# Substitutions in a helical minibinder against 8-oxo-dGTP diphosphatase

An exposed isoleucine, set on a strand with glutamates nearby, marks the site studied here on 8-oxo-dGTP diphosphatase from Actinomycetes. From that residue the surface runs across neighbouring strands to the acidic start of a helix. A 72-residue minibinder was modelled with two helices lying over this patch.

Target sequence: MPNQIIVAGAIIADCTLLVAQRDRPPELAGRWELPGGKVRAGETEPEALARELAEELGVEVAVGERLGGDIDLDSTATLRAYRVELIGGRPHPREHRALRWVTAAELHAVDWVPADRGWLAALADAL

Starting binder sequence: SRSERRLRRLYEEIFMPAWARLLVGLHRLGSITREELRESYHAVREESAKIYRIVLERIRERLRAGGGDDAE

A model of the two together, with the target as the first chain:
Amino acid sequence: MPNQIIVAGAIIADCTLLVAQRDRPPELAGRWELPGGKVRAGETEPEALARELAEELGVEVAVGERLGGDIDLDSTATLRAYRVELIGGRPHPREHRALRWVTAAELHAVDWVPADRGWLAALADAL
Amino acid sequence: SRSERRLRRLYEEIFMPAWARLLVGLHRLGSITREELRESYHAVREESAKIYRIVLERIRERLRAGGGDDAE
């Protein structure tokens, strides 16, 4: 079966994590995620993540180390997170409903997209 | 193939993050400006991707010639 890689960025600044509120699809709307998207044919994962974050947030980033483990969404997709540093621009929601910077104390109270909960331990360690 | 996956993982999970850490660290220490950080990171990413693709193609050429590496 083909397996789509989906990359996500943990943007951390001043001991806070940027989370992005989904606007679609209806079953996920209003829930929060690490922003990112699908890797295209011919892209490396860092290339894909940088492209997605530029498109979604209007920022330039340096893609750092893997964060947490792979999350399998079922038989069709695997989510992989990376630590990300902002190197240009300020995040604004181009495709998301809202953005929020959250502290480690707030992390577990966020209404996460269910799959992203698999990264909470790693995110807490990174903050 | 195993060789291709190994190259990709080392590039994505070791090599590129090490450059990000180095350049961000230099900026935090005041040794380069934010603009120099941006320019340098983009240059590293662009040039190393070219080299990565050259090495990948060399591996693929050897495998087509029956190099014996294991498939997925």

All structures and effects on binding were predicted, so they are plausible estimates at best and not measurements. Each variant was made from the working design, the best ranked up to that point, and compared with it. Substitutions always refer to the binder.

## 1. E12K/R53D

Binder E12 lay against target E45 and P46 and hydrogen-bonded to the E45 backbone. Binder R53 bonded to the backbone of target G42 and formed a salt bridge with E47. Reversing both charges ranked far worse, and the starting design was kept. No reliable binding pose emerged. An aspartate would probably be repelled by target E47, although the two effects could not be separated.

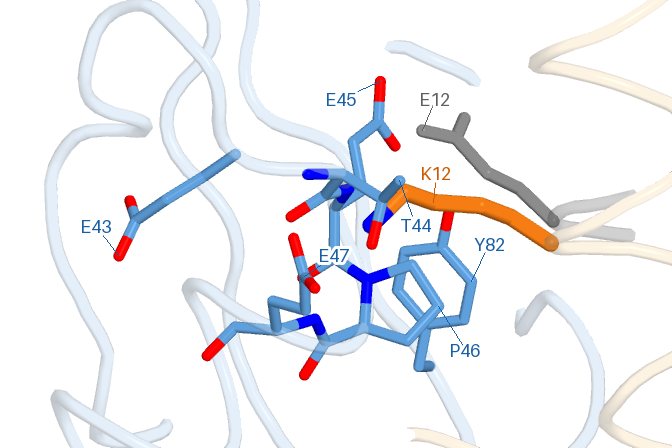
E12K laid onto the earlier design's pose, with the old side chain gray, the new one orange and target residues, including E45, P46 and Y82, blue. Here and below, any dashes link polar atoms that lie close in one sampled model; the text follows the consensus of the predictions, so the two can differ.

## 2. P17S/R53Y

P17, in the binder's first helix, rested on target G64 and E65, while R53, in the second, reached target G42 and E47. The variant ranked far worse and was dropped. Its placement was uncertain. Loss of the proline's compact packing surface, the arginine's charge or both may have been responsible.

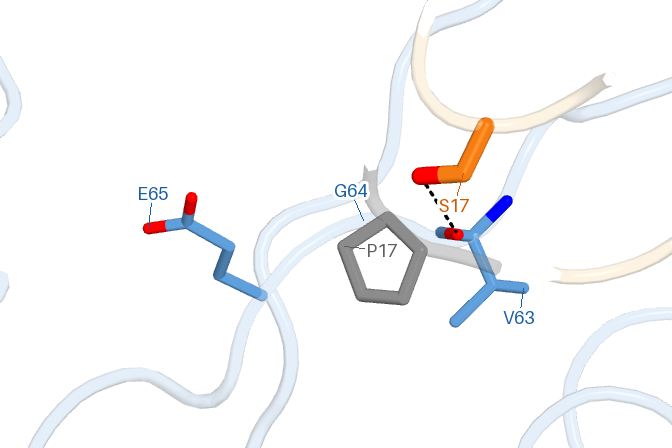
P17S beside target V63, G64 and E65.

## 3. Y11H/V24I

Binder Y11 contacted target T44, and binder V24 contacted target E85. With a smaller ring at one position and a larger branched side chain at the other, the design ranked worse, and neither change was retained. The complex was too uncertain to show which contact had suffered.

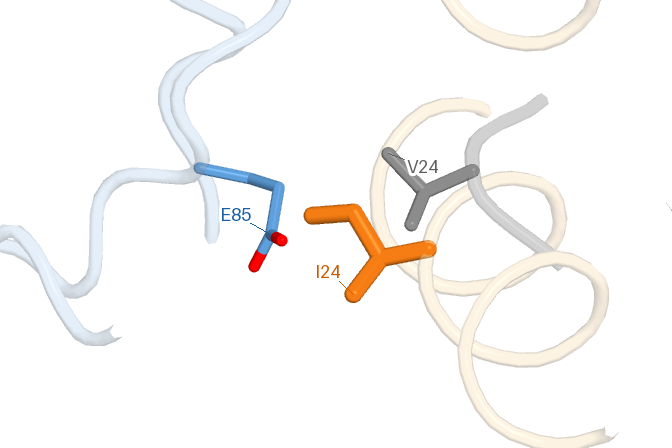
V24I next to target E85.

## 4. Y41R

Binder Y41 lay on target A62 and the exposed isoleucine, I87, and hydrogen-bonded to the backbone of V63. Arginine here ranked far worse, so tyrosine stayed. No dependable pose was obtained, but a flexible, charged side chain was probably a poor replacement for a ring covering nonpolar residues.

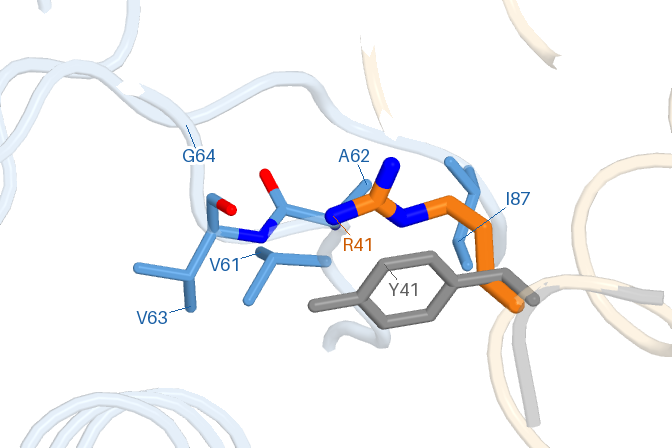
Y41R laid onto the earlier design's pose, near target A62, V63 and I87.

## 5. Y41F

Phenylalanine kept the ring that met target A62 and I87 while removing the hydroxyl that bonded to the V63 backbone. It ranked worse and was not adopted. Its contacts could not be assigned. The penalty was smaller than for arginine, which suggested that both ring and hydroxyl contributed.

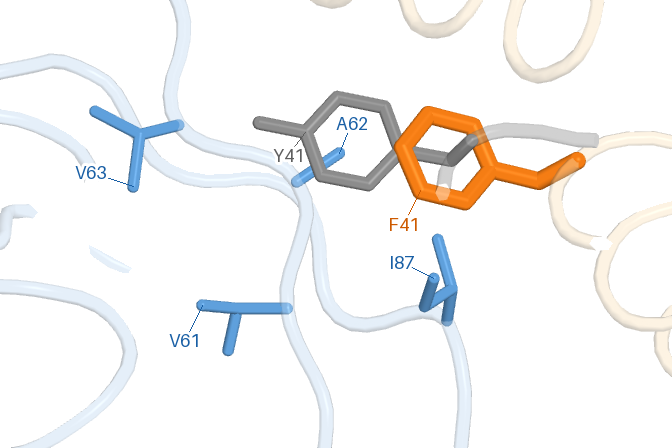
Y41F among target V61, A62, V63 and I87.

## 6. E12K

Binder E12 accepted a hydrogen bond from the backbone of target E45, yet also sat near that residue's negative charge. Lysine, now introduced alone, ranked far worse and was discarded. The binder had no well-defined placement. Lysine cannot accept a hydrogen bond and would bring positive charge toward target R80, costs that may have outweighed any attraction to E45.

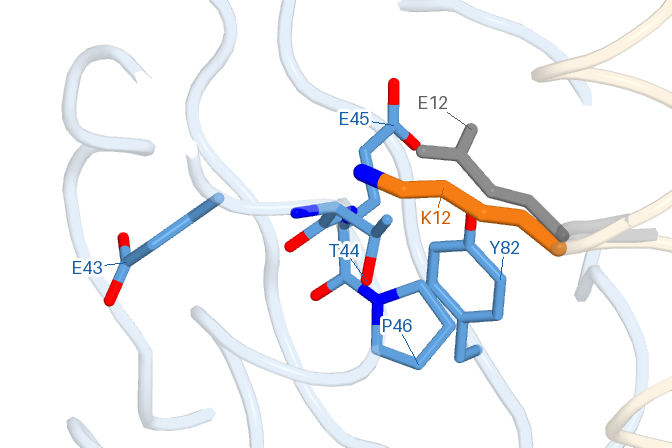
E12K laid onto the earlier design's pose, beside target T44, E45, P46 and Y82.

## 7. Y11H

The binder tyrosine resting on target T44 became histidine, this time with V24 unchanged. The result ranked worse, and Y11 remained. No trustworthy pose was available, but the smaller, more polar ring may have given up packing that this design needed. Y11H alone could thus account for the decline of variant 3.

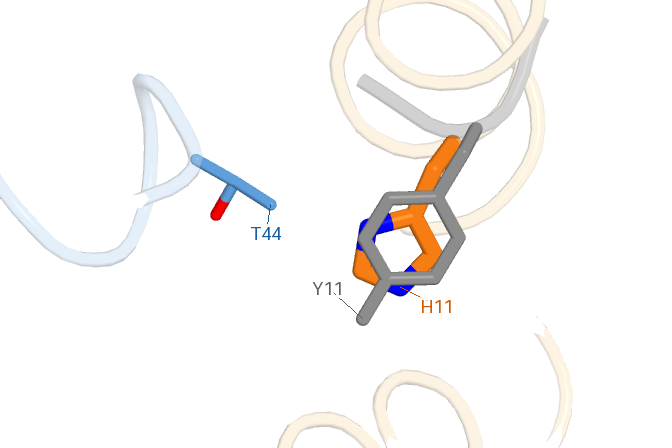
Y11H laid onto the earlier design's pose, next to target T44.

## 8. R38I

Binder R38 formed a salt bridge with target E60 and lay against I87. Replacing it with isoleucine gave a far worse ranking, leaving the working design unchanged. The new contacts were unresolved. A short hydrophobic side chain might still meet target I87, but it could not pair with E60, and that loss probably mattered.

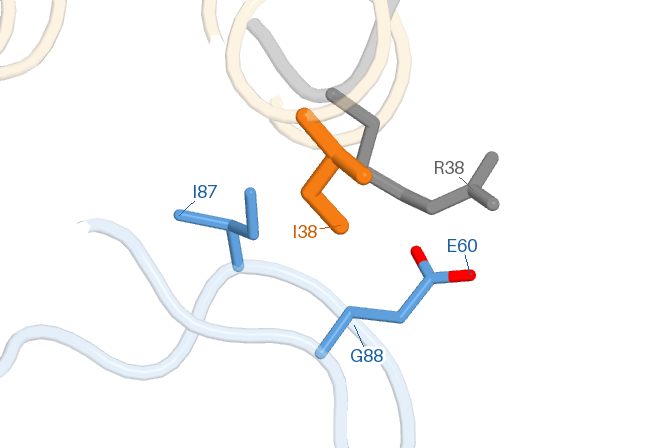
R38I laid onto the earlier design's pose, near target E60, I87 and G88.

## 9. R53K

Lysine preserved the positive charge of binder R53, which engaged target E47 and the G42 backbone. This variant ranked worse and was set aside. Although its pose was uncertain, the result suggested that charge was not enough. Arginine's greater reach and broad set of hydrogen-bond donors may let it serve both partners at once.

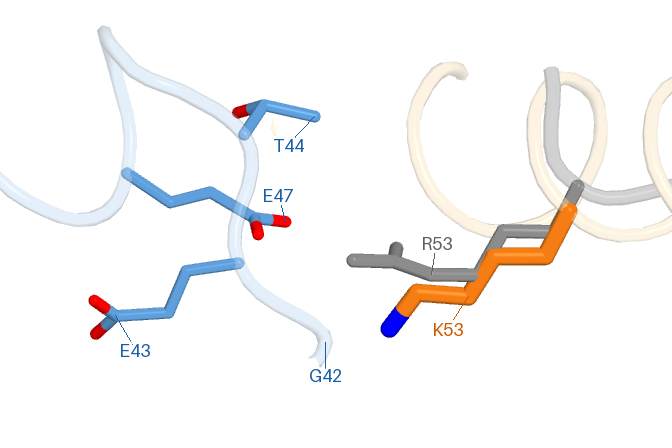
R53K with target G42, E43, T44 and E47.

## 10. R9L/E13K

Binder R9 sat close to the like charges of target R66 and R80, while binder E13 formed salt bridges with both. Together the substitutions ranked far worse, and neither was kept. The model could not place the binder reliably. E13K probably turned attraction into repulsion, masking any relief from R9L, but neither was tested alone.

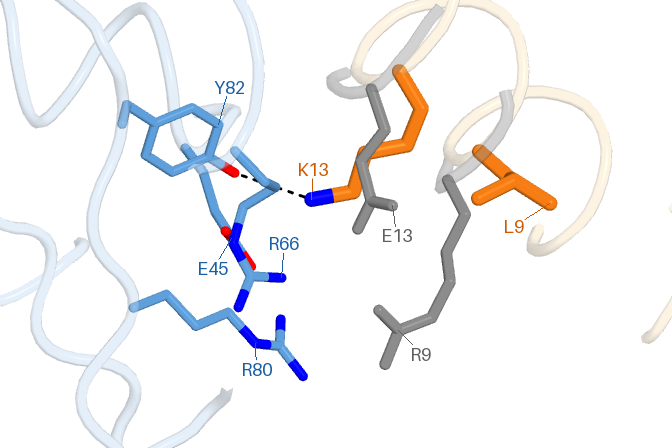
R9L and E13K near target E45, R66, R80 and Y82.

## 11. Y11L/R38M

Leucine replaced the binder ring on target T44, and methionine replaced the arginine that met target E60 and I87. A far worse ranking followed, and the starting design stayed in place. No clear pose was predicted. Methionine is long but, like isoleucine, uncharged, so the result was consistent with a need for the E60 salt bridge, though Y11L may have shared the blame.

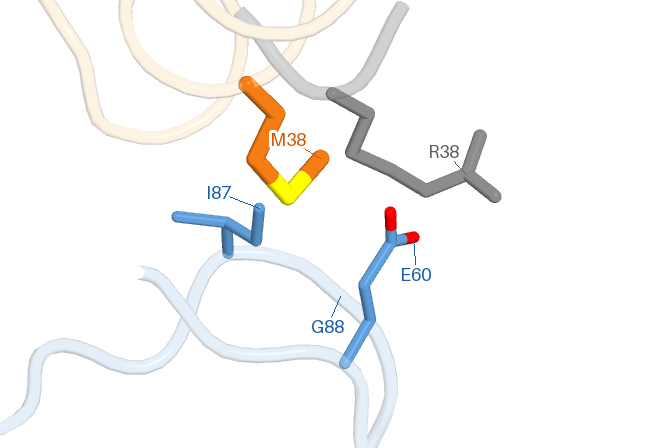
R38M beside target E60, I87 and G88.

## 12. S31V/H42R

S31, in the binder's loop, had no persistent contact with the target, and binder H42 only grazed target E60. The variant ranked far better and became the working design.

R42 formed a salt bridge with target E60, joining binder R38 at that carboxylate, while V31 still made no lasting contact. Binder R9 also no longer lay near target R80. The added salt bridge was the likeliest cause, since arginine is longer and more dependably charged than histidine, but an effect of V31 on the loop could not be excluded.

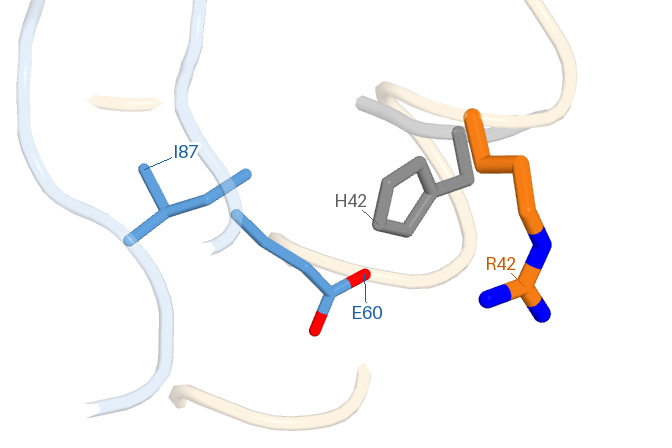
H42R with target E60 and I87.

## 13. R45L/I54A

Binder R45 lay against target E47 and A50 without forming a salt bridge, and binder I54 had no regular partner on the target. This pair ranked far better, and both substitutions were carried forward.

Binder L45 settled against target P46 and E47, whereas A54 stayed out of contact. Binder Y11 also reached target P46, and binder E12 left that proline and gained a salt bridge with target R80. Leucine plausibly suited the nonpolar proline ring and avoided holding an unpaired charge at the interface, although its share of the gain was not isolated.

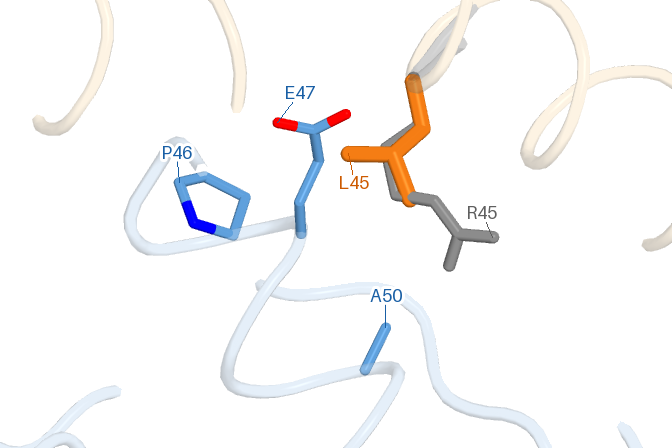
R45L beside target P46, E47 and A50.

## 14. E12D/A49M

Binder E12 now touched target E45 and paired with R80, while binder A49 sat against target E47. Shortening the first and enlarging the second ranked far worse, so both were rejected.

D12 bonded to the backbone of target E45 and touched P46, but it lacked the R80 salt bridge and stayed near the charge of E45. M49 spread over target T44 and E47. Binder R8 gained a bond to the target E43 backbone, but binder Y11 and L45 left target P46, and binder R53 lost its salt bridge to E47. Crowding by methionine may have disturbed this region, and the shorter acid may also have contributed.

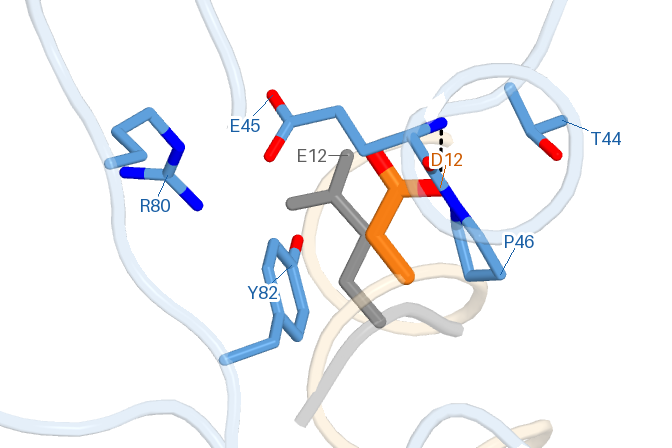
E12D among target E45, P46, R80 and Y82.

## 15. E12N

A neutral amide replaced binder E12, which had been attracted to target R80 while lying near the like charge of E45. Asparagine ranked better and entered the working design.

N12 contacted and hydrogen-bonded to target E45 and Y82. The salt bridge was gone, and binder R8 now sat near the positive charge of target R80. These costs were apparently outweighed by a side chain that avoided repulsion from E45 and, unlike lysine, could both donate and accept hydrogen bonds.

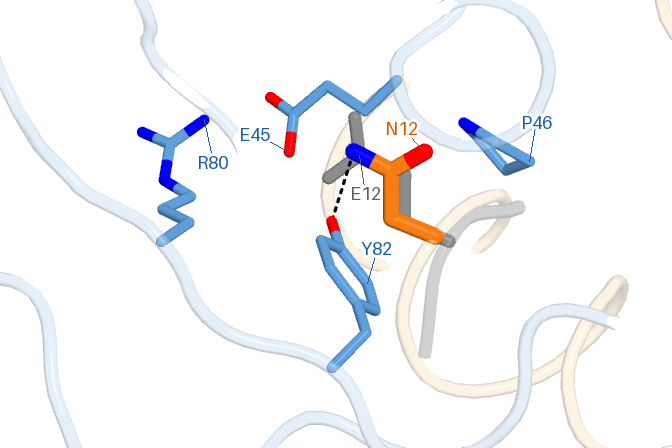
E12N with target E45, P46, R80 and Y82.

## 16. Y11H/L29N

Binder Y11 now covered target T44 and P46, while binder L29 made no sustained target contact. The ranking was essentially unchanged, and the working design was retained.

H11 kept target T44 but lost P46, and binder N12 lost its hydrogen bonds to target E45 and Y82. These losses did not explain the level result. Y11H had been detrimental in variant 7, so either the revised interface tolerated it better or L29N compensated.

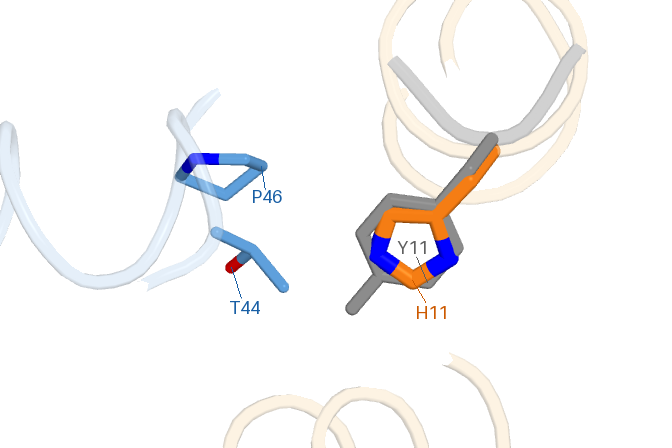
Y11H beside target T44 and P46.

## 17. P17Y/L37I

Binder P17 rested on target G64 and E65, and binder L37 on target I87. The variant ranked far worse and was not taken up.

Y17 kept the proline's partners and added a hydrogen bond to target E65, and I37 still met I87. Binder R53 gained packing against target G42, but binder R21 lost its salt bridge with E65. The bulky tyrosine may have displaced that pairing. Isoleucine, which favors helices less than leucine does, could also have played a part.

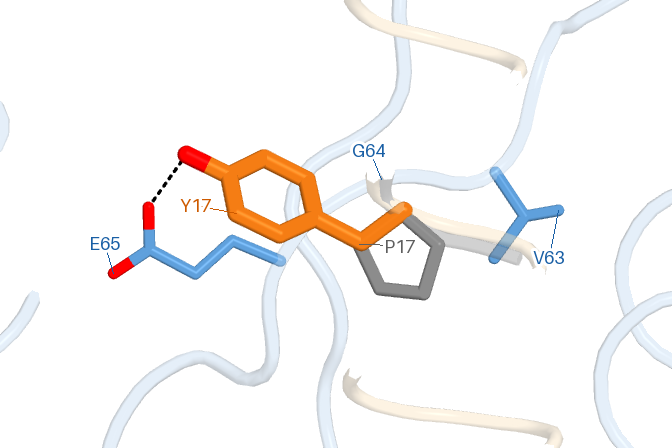
P17Y next to target V63, G64 and E65.

## The resulting design and the target's preferences

Variant 15 was the best overall. It carried E12N/S31V/H42R/R45L/I54A, ranked far better than the starting design and had a confidently predicted interface.

Final binder sequence: SRSERRLRRLYNEIFMPAWARLLVGLHRLGVITREELRESYRAVLEESAKIYRAVLERIRERLRAGGGDDAE

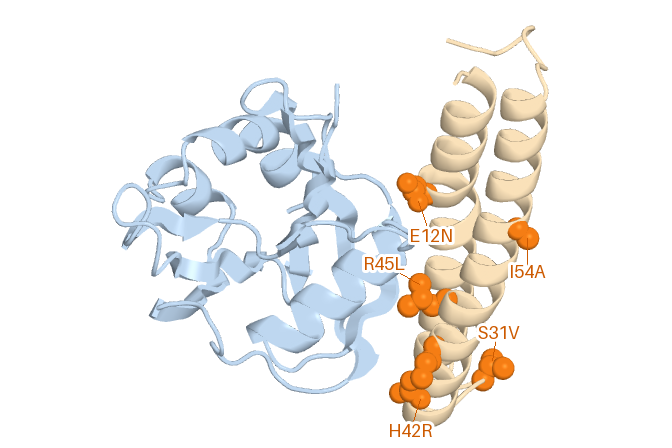
The whole final complex, with the target pale blue, the binder pale orange and side chains that differ from the start as orange spheres.

Around target I87, the predictions favored tyrosine at binder position 41, with its ring on A62 and I87 and its hydroxyl at the V63 backbone. They also favored arginines at binder positions 38 and 42, both paired with target E60. At the start of the target helix, the preferred binder had leucine at 45 and tyrosine at 11 against P46, a neutral amide at 12 bonding to E45 and Y82, and arginine at 53 spanning G42 and E47. Support for R42 and L45 came only from paired substitutions.

The best design also kept binder E13 opposite target R66, and compact residues at 17 and 49. Binder R21 and R28 paired with target E65 and E85, respectively, but were never varied.

The predictions disfavored lysine at binder position 12, loss of the charge at 38, and even the conservative Y41F and R53K. Paired substitutions gave less certain warnings against positive charge at 13 and bulk at 17 or 49. Overall, they favored matching each side chain to its immediate partners over simply adding positive charge against this largely acidic surface.